# Varying a minibinder against a LysR family protein

Our target is a regulatory helix-turn-helix LysR family protein from an unclassified Paraburkholderia, possibly just one domain of it.

Target sequence: MEYIESLRLFRTIVEVKNFRRAGEILGLSPSAVSRAIASLEGRLSSRLFHRSTRQFSLTEVAERFYDGCCRIQSSFQSRCST

Starting binder: PDETEIAERLLRRMFERAERSGRRSRDAAFNAFLRYFLAEQNGRDLSSVIRALRRALEALESA

Predicted complex (target, then binder):
């Protein structure tokens, strides 16, 4: 997976708050989703998601990264709000 | 002028051009965004990031 496509995956995970559903939307296997996110975390030297099993939770780095992704990939953008 | 806004405008242009270009250009756009994000996150000066973005866009236009 190209790194630029991993940004799309990351945004989708945040928007739907679910790894499996994001993979289904983008046509990616669970292992492909996991590898792409791990690669992105490696490039950032930071985790993007907390390890909670009860609810979806972003790290502070991930919140900032998501905001950045939204600003560079949308001309009208507020679609990446919150 | 606001360096953050300048850098983000250049990044948007890089991503738009990368959609029409080869994999190397798309990887360059990603790396540029990452460099920008890390600089901003650490409160570092964006002047060098902006210079690198301008050079990268010029290279894309000359290819």
């Amino acid at each position: 997976m190209e790194y630029i496509e991993s940004l799309r995956l990351f945004r989708t995970i945040v928007e739907v708050k679910n790894f499996r559903r994001a993979g289904e939307i983008l046509g990616l296997s669970p292992s492909a989703v996991s590898r792409a996110i791990a690669s992105l975390e490696g490039r950032l030297s930071s985790r993007l998601f907390h390890r909670s099993t009860r609810q979806f939770s972003l790290t502070e780095v991930a919140e900032r990264f998501y905001d950045g992704c939204c600003r560079i990939q949308s001309s009208f953008q507020s679609r990446c709000s919150t | 002028p606001d360096e953050t806004e300048i850098a983000e405008r250049l990044l948007r242009r890089m991503f738009e051009r990368a959609e029409r270009s080869g994999r190397r250009s798309r990887d360059a756009a990603f790396n540029a965004f990452l460099r920008y994000f890390l600089a901003e996150q650490n409160g570092r000066d964006l002047s060098s990031v902006i210079r690198a973005l301008r050079r990268a866009l010029e290279a894309l236009e000359s290819a």

Every structure and effect on binding here is a computer prediction, not a measurement.

## Step 1: Y36F

We begin with Y36F in the binder's second helix, where the tyrosine only grazes the target's R71. The variant ranks about level with the start, which we keep. Phenylalanine grazes R71 too, so the hydroxyl seems to add little.

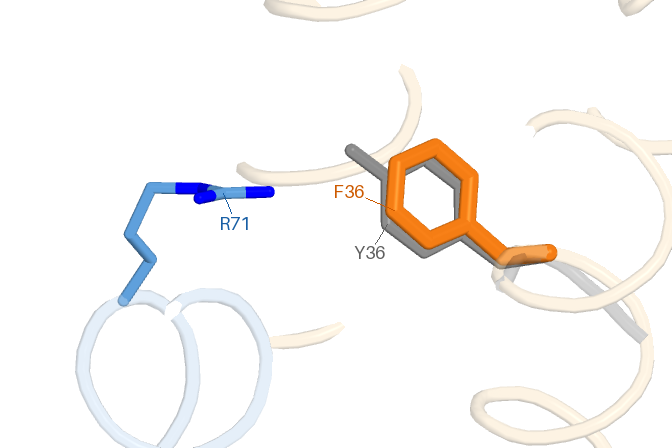
Y36F beside the target's R71, with the old side chain gray, the new one orange and target residues blue. Only one of the repeated predictions is pictured each time, with dashes for its possible hydrogen bonds; a bond that most other predictions lack is treated as absent in the text.

## Step 2: G22S

Next comes G22S, at a binder loop position with no steady target contact. The calculation has no real preference, and we stay with the start. Serine also remains clear of the target.

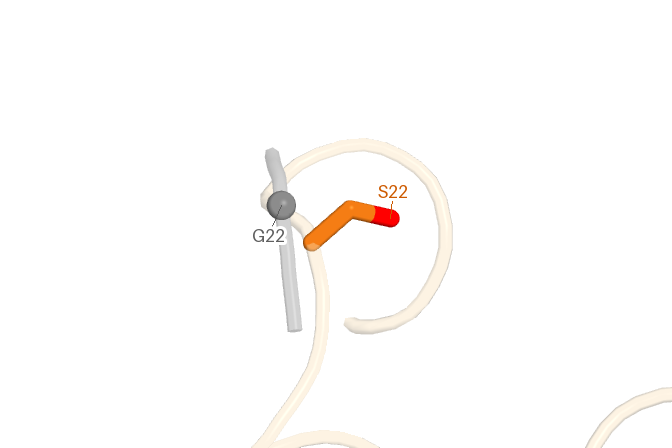
G22S, with no target residue close enough to draw.

## Step 3: F15S

Now take F15S, in the binder's first helix. The phenylalanine rests against the target's I4, L7, I72 and Q73. This is expected to hurt badly. Serine merely brushes I72 and Q73, and probably leaves a greasy patch uncovered.

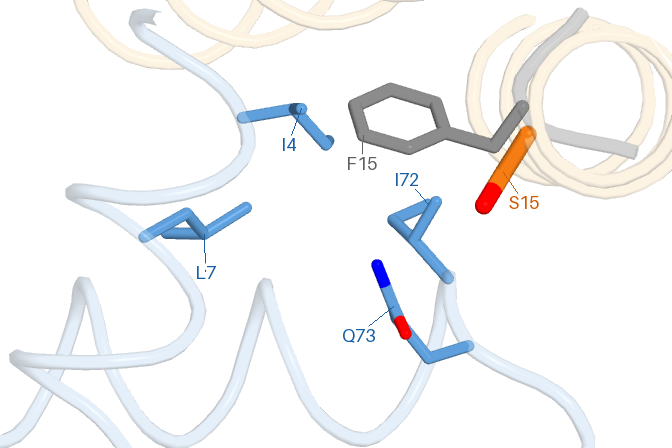
F15S with the target's I4, L7, I72 and Q73.

## Step 4: L34K

L34K replaces a second-helix leucine that lies against the target's R43 and L44. The variant ranks lower. Lysine loses the L44 contact and brings a positive charge near R43, so repulsion and lost packing may both contribute.

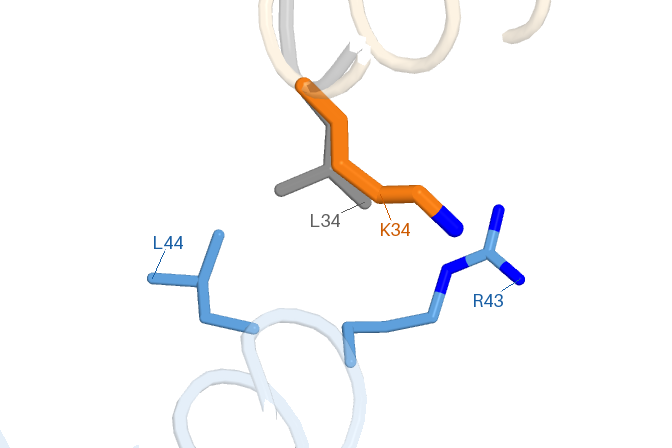
L34K with the target's R43 and L44.

## Step 5: F30Y, F33V, Y36D, L38A

Here F30Y, F33V, Y36D and L38A arrive together. On the target, F30 covers Y3, L7 and L40, while F33 meets L7, F65, G68, C69 and I72. The binder's Y36 skims R71, and its L38 touches L44.

The calculation strongly disfavors the set and cannot place the binder reliably. Losing so much hydrophobic bulk is a plausible cause, but we can't blame one substitution.

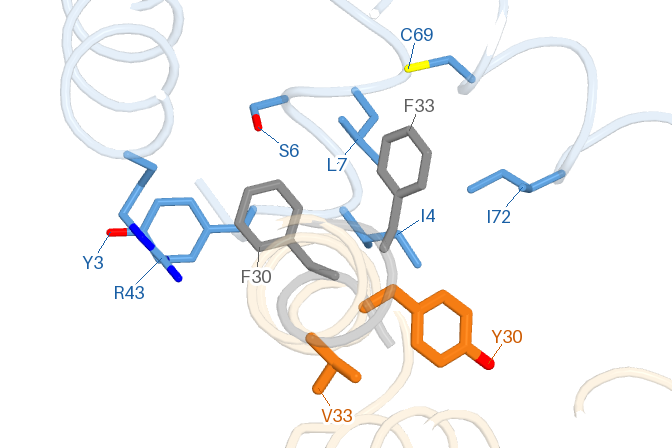
F30Y and F33V, overlaid on the earlier pose, with target residues including Y3, L7, C69 and I72.

## Step 6: L11A, F15L, F33I, F37W

Consider L11A, F15L, F33I and F37W. The binder's L11, F15 and F33 all meet the target's I72, and F37 sits among the target's L44, V61, R64 and F65.

This variant ranks far lower, with no dependable binding arrangement. Three side chains shrink and one grows, which may spoil the fit in several places.

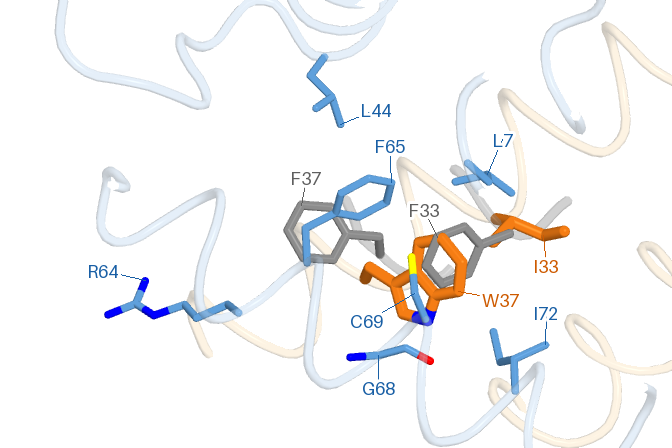
F37W and F33I with target residues including L7, L44, F65 and I72.

## Step 7: G22S, Q41L, S62A, A63Q

Now we combine G22S, Q41L, S62A and A63Q. Of the original residues, only Q41, in the second helix, reaches the target, lightly touching V61 and R64.

The combination is expected to help, and all four substitutions carry forward in the best design so far. L41 settles against V61, while the other three make no steady contact. Elsewhere, the binder's D27 gains the target's Y3, and its L34 loses L44. Leucine against valine is an appealing hydrophobic explanation, especially as G22S alone made little difference, but Q41L is never tested alone.

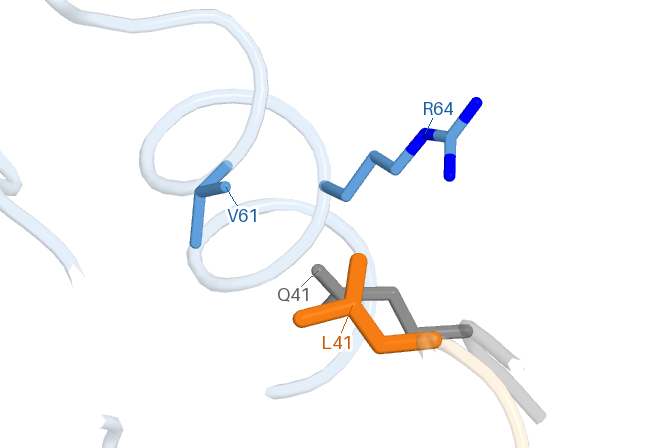
Q41L with the target's V61 and R64.

## Step 8: F30L

On this new background we try F30L, where the ring touches the target's Y3, I4, L7 and L40. The variant falls far below the best design so far, and its placement becomes uncertain. Leucine is hydrophobic too, so the ring's size and flat shape probably matter.

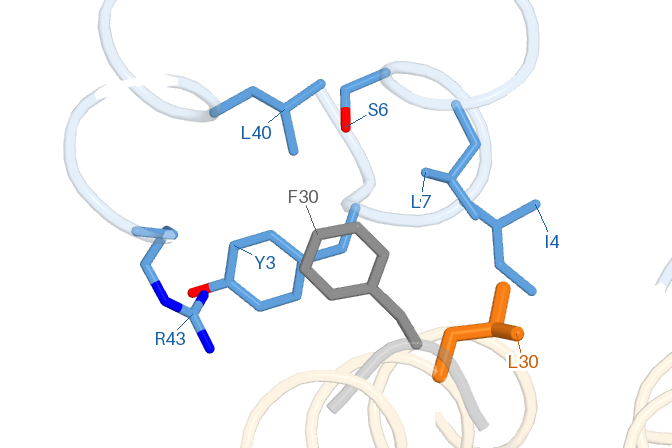
F30L, overlaid on the earlier pose, with target residues including Y3, I4, L7 and L40.

## Step 9: F15V, R26K, D27R, L34I

Next are F15V, R26K, D27R and L34I. F15 spans its patch around the target's I4 and L7, and R26 forms a salt bridge with the target's E2 while touching I4. The binder's D27 meets Y3, and its L34 now meets R43 and F65.

The calculation disfavors this group. V15 keeps only I72, and K26 loses the salt bridge. Those losses may outweigh R27's hydrogen bond to Y3 and I34's contacts with L44 and F65.

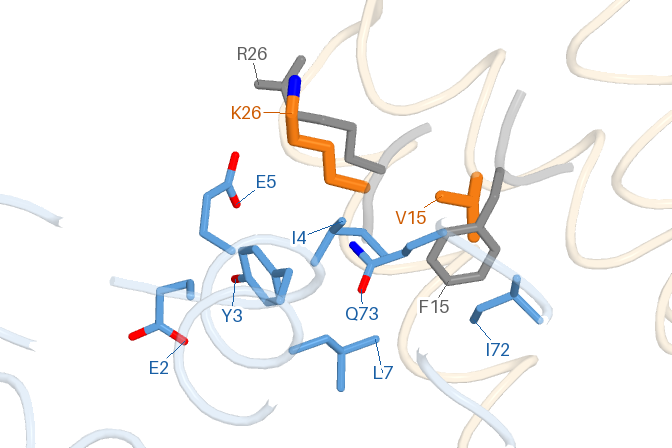
F15V and R26K with target residues including E2, I4, L7 and I72.

## Step 10: E8R

E8R reverses a charge in the binder's first helix. The glutamate lies against the target's R71 and I72, forming a salt bridge with R71. We get a much lower ranking and no trustworthy pose. The likely reason is that an attractive pair becomes two repelling arginines.

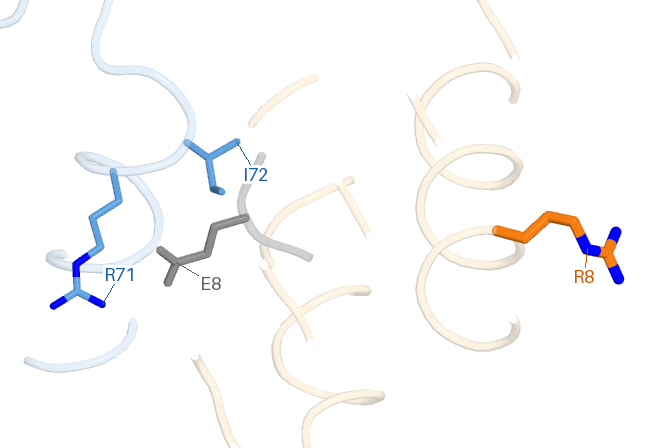
E8R, overlaid on the earlier pose, with the target's R71 and I72.

## Step 11: A7G, R26K, D27R, N31D

Take A7G, R26K, D27R and N31D. The binder's A7 has no steady contact. On the target, R26 engages E2 and I4, D27 touches Y3, and N31 hydrogen-bonds to R43.

Together they are expected to hurt. D31 gains a salt bridge with R43 and R27 keeps Y3, but K26 again loses E2. That loss may contribute, as may placing a flexible glycine in a helix.

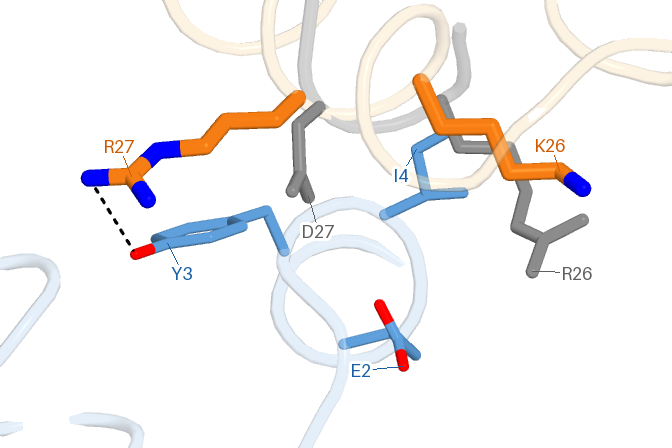
R26K and D27R with the target's E2, Y3 and I4.

## Step 12: L11V, F15K, R26G, N31Q

Now come L11V, F15K, R26G and N31Q. L11 and F15 share the target's I72, R26 pairs with its E2, and N31 bonds to its R43.

The variant ranks far lower, and the binder adopts a different pose. V11 and K15 have no steady contacts, G26 drifts toward the target's F76, and Q31 toward its R8 and R11. Losing a hydrophobic anchor and a salt bridge together may have dislodged it.

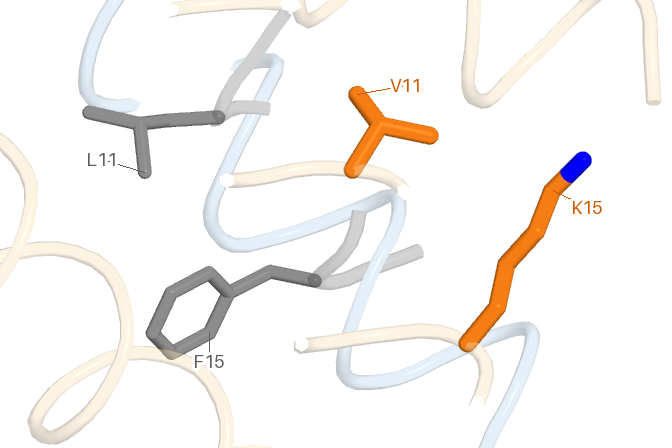
F15K and L11V, with the old binder overlaid on the new pose and no target residue close enough to draw.

## Step 13: L11V

What about L11V alone, at the leucine touching the target's I72? The ranking is essentially unchanged, so we keep leucine. Valine still reaches I72, despite some reshuffled contacts elsewhere. This substitution by itself therefore seems unlikely to explain step 12.

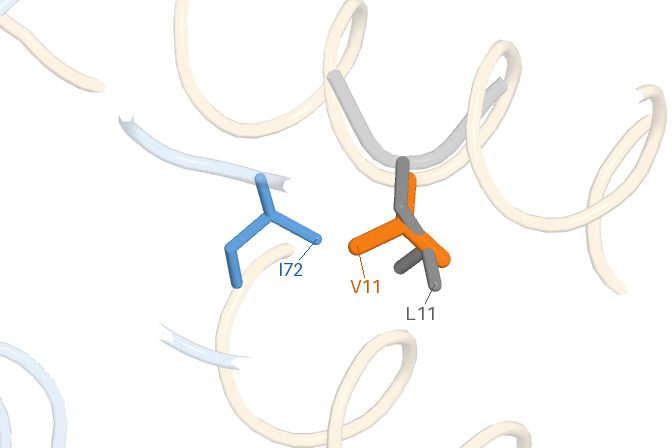
L11V with the target's I72.

## Step 14: R26Y, F30R, F33Y, L34I

R26Y, F30R, F33Y and L34I all fall in the second helix. On the target, the old residues contact E2, the patch around Y3 and L40, the surface around C69, and R43 with F65, respectively.

The set is strongly disfavored. Y33 adds hydrogen bonds to the target's backbone at F65 and C69, R30 bonds to S6, and I34 touches L40, R43 and F65. But Y26 trades E2 for F76, and R30 keeps only L7 from the old patch. The new hydrogen bonds apparently cannot make up for such losses.

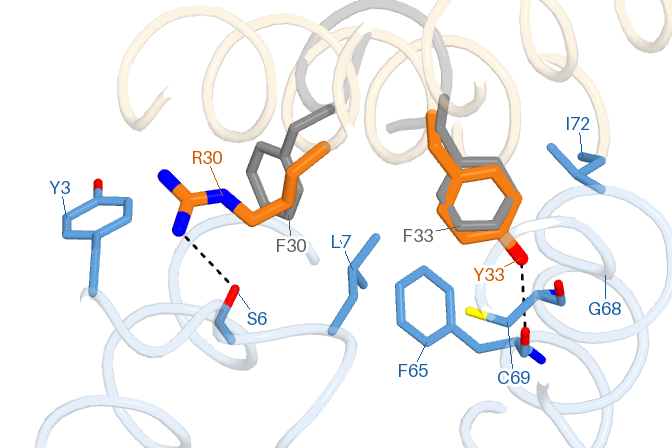
F33Y and F30R with target residues including S6, L7, F65 and C69.

## Step 15: F15Y

F15Y adds a hydroxyl to the ring touching the target's I4, L7, I72 and Q73. This is expected to hurt. Tyrosine retains the others but loses L7, perhaps because its polar tip sits poorly against that leucine.

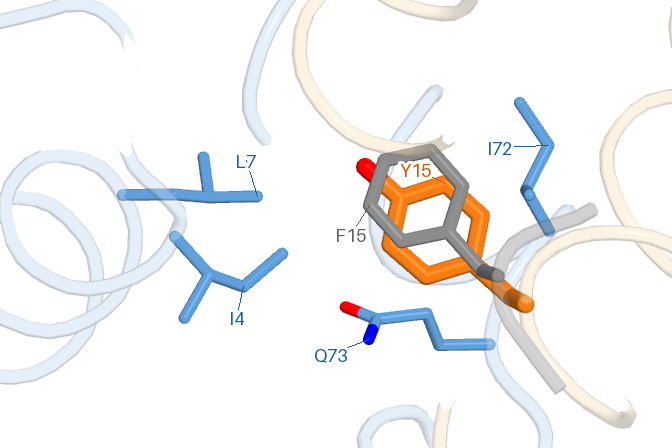
F15Y with the target's I4, L7, I72 and Q73.

## Step 16: D27E, N31E, L34I, I50V

Here we have D27E, N31E, L34I and I50V. On the target, D27 meets Y3, N31 bonds to R43, and L34 touches R43 and F65. I50, in the binder's third helix, has no steady contact.

The calculation ranks this far lower and finds no convincing placement. These fairly modest changes offer no clear explanation.

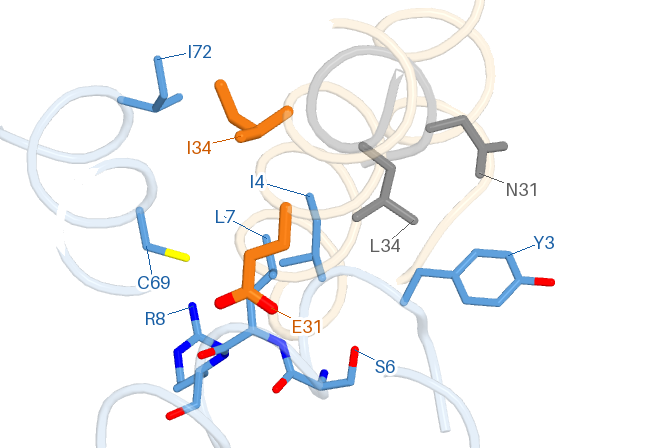
L34I and N31E, overlaid on the earlier pose, with target residues including Y3, L7 and I72.

## Step 17: L34I

Now we isolate L34I, at the leucine against the target's R43 and F65. The calculation favors it, and it joins the best design so far. Isoleucine keeps F65 and exchanges R43 for L44, so its branching may fit these hydrophobic neighbors better. Notice that steps 9, 14 and 16 all included it: a group's outcome can hide a useful substitution.

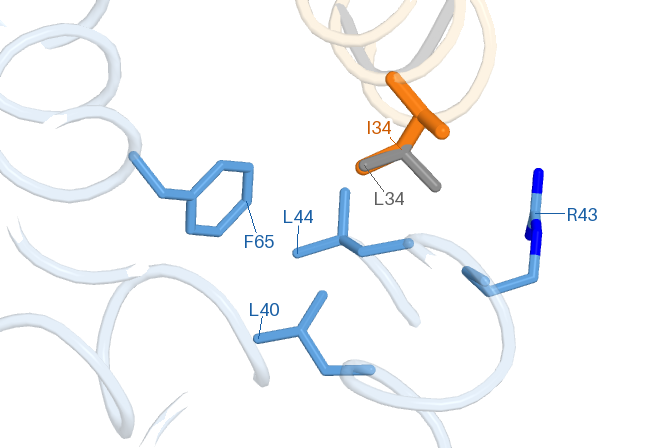
L34I with the target's L40, R43, L44 and F65.

## Step 18: F15L

F15L puts a smaller hydrophobic residue against the target's I4, L7, I72 and Q73. It ranks below the best design so far. Leucine holds only I4 and I72. Like every replacement here that gives a readable pose, it misses L7, suggesting that phenylalanine has the reach and nonpolar tip this patch needs.

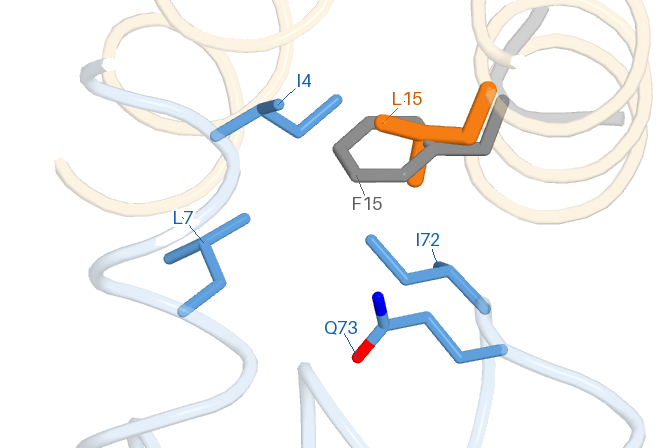
F15L with the target's I4, L7, I72 and Q73.

## Step 19: R23M, F33Y, I34F, L38Y

Consider R23M, F33Y, I34F and L38Y. On the target, R23 touches E2, F33 covers the surface around C69, I34 meets L44 and F65, and L38 meets L44.

This combination is expected to hurt considerably. M23 keeps E2, Y33 again bonds to the target's backbone, and F34 adds L40 and R43. However, Y38 only skims R43 and L44, and the binder's R26 loses its salt bridge to E2. Crowding by the larger rings is possible, but we can't separate the causes.

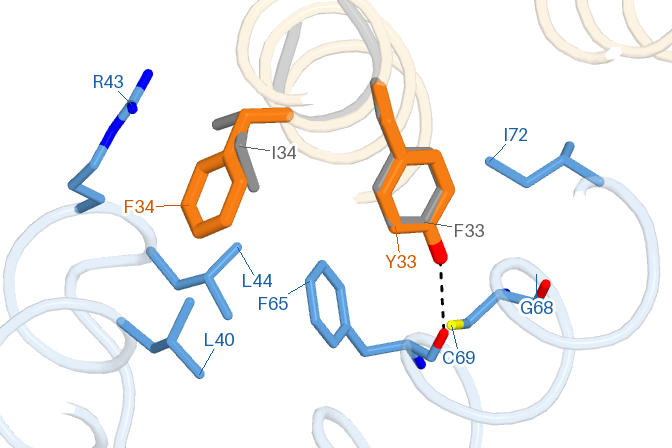
F33Y and I34F with target residues including L44, F65, C69 and I72.

## What this target wants

The best design overall comes from step 17 and carries G22S, L34I, Q41L, S62A and A63Q. It ranks far higher than the start, with a confidently predicted interface.

Final binder: PDETEIAERLLRRMFERAERSSRRSRDAAFNAFIRYFLAELNGRDLSSVIRALRRALEALEAQ

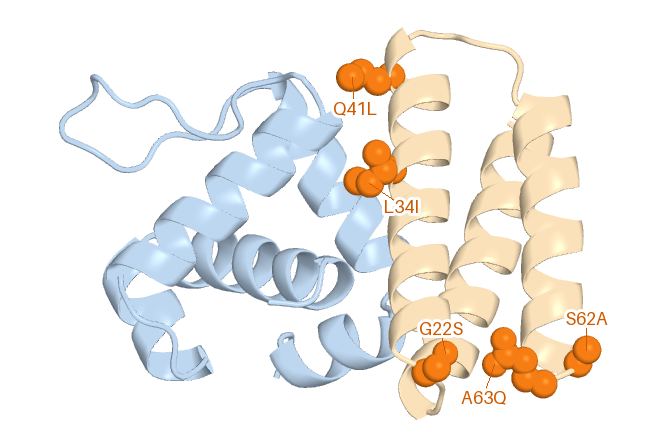
The final complex, with the target pale blue, the binder pale orange and side chains that differ from the start as orange spheres.

The predictions favor a hydrophobic face built from the binder's first two helices. Keep phenylalanine at 15 and 30, around the target's I4 and L7. F33 and F37 also make broad contacts, although they were changed only in groups. Position 34 prefers isoleucine to leucine beside the target's L44 and F65, and the leucines at 38 and 41 extend the face over L44 and V61. Position 11 accepts leucine or valine.

Around that face, the predictions favor complementary charges: the binder's E8 with the target's R71 and, less directly tested, its R26 with E2. The binder's R12 and N31 supply hydrogen bonds, to the R71 backbone and to R43 respectively.

What they disfavor is shrinking the rings at 15 or 30, adding polarity at 15, and putting positive charge opposite the target's R43 or R71. New hydrogen bonds did not rescue variants that gave up established contacts.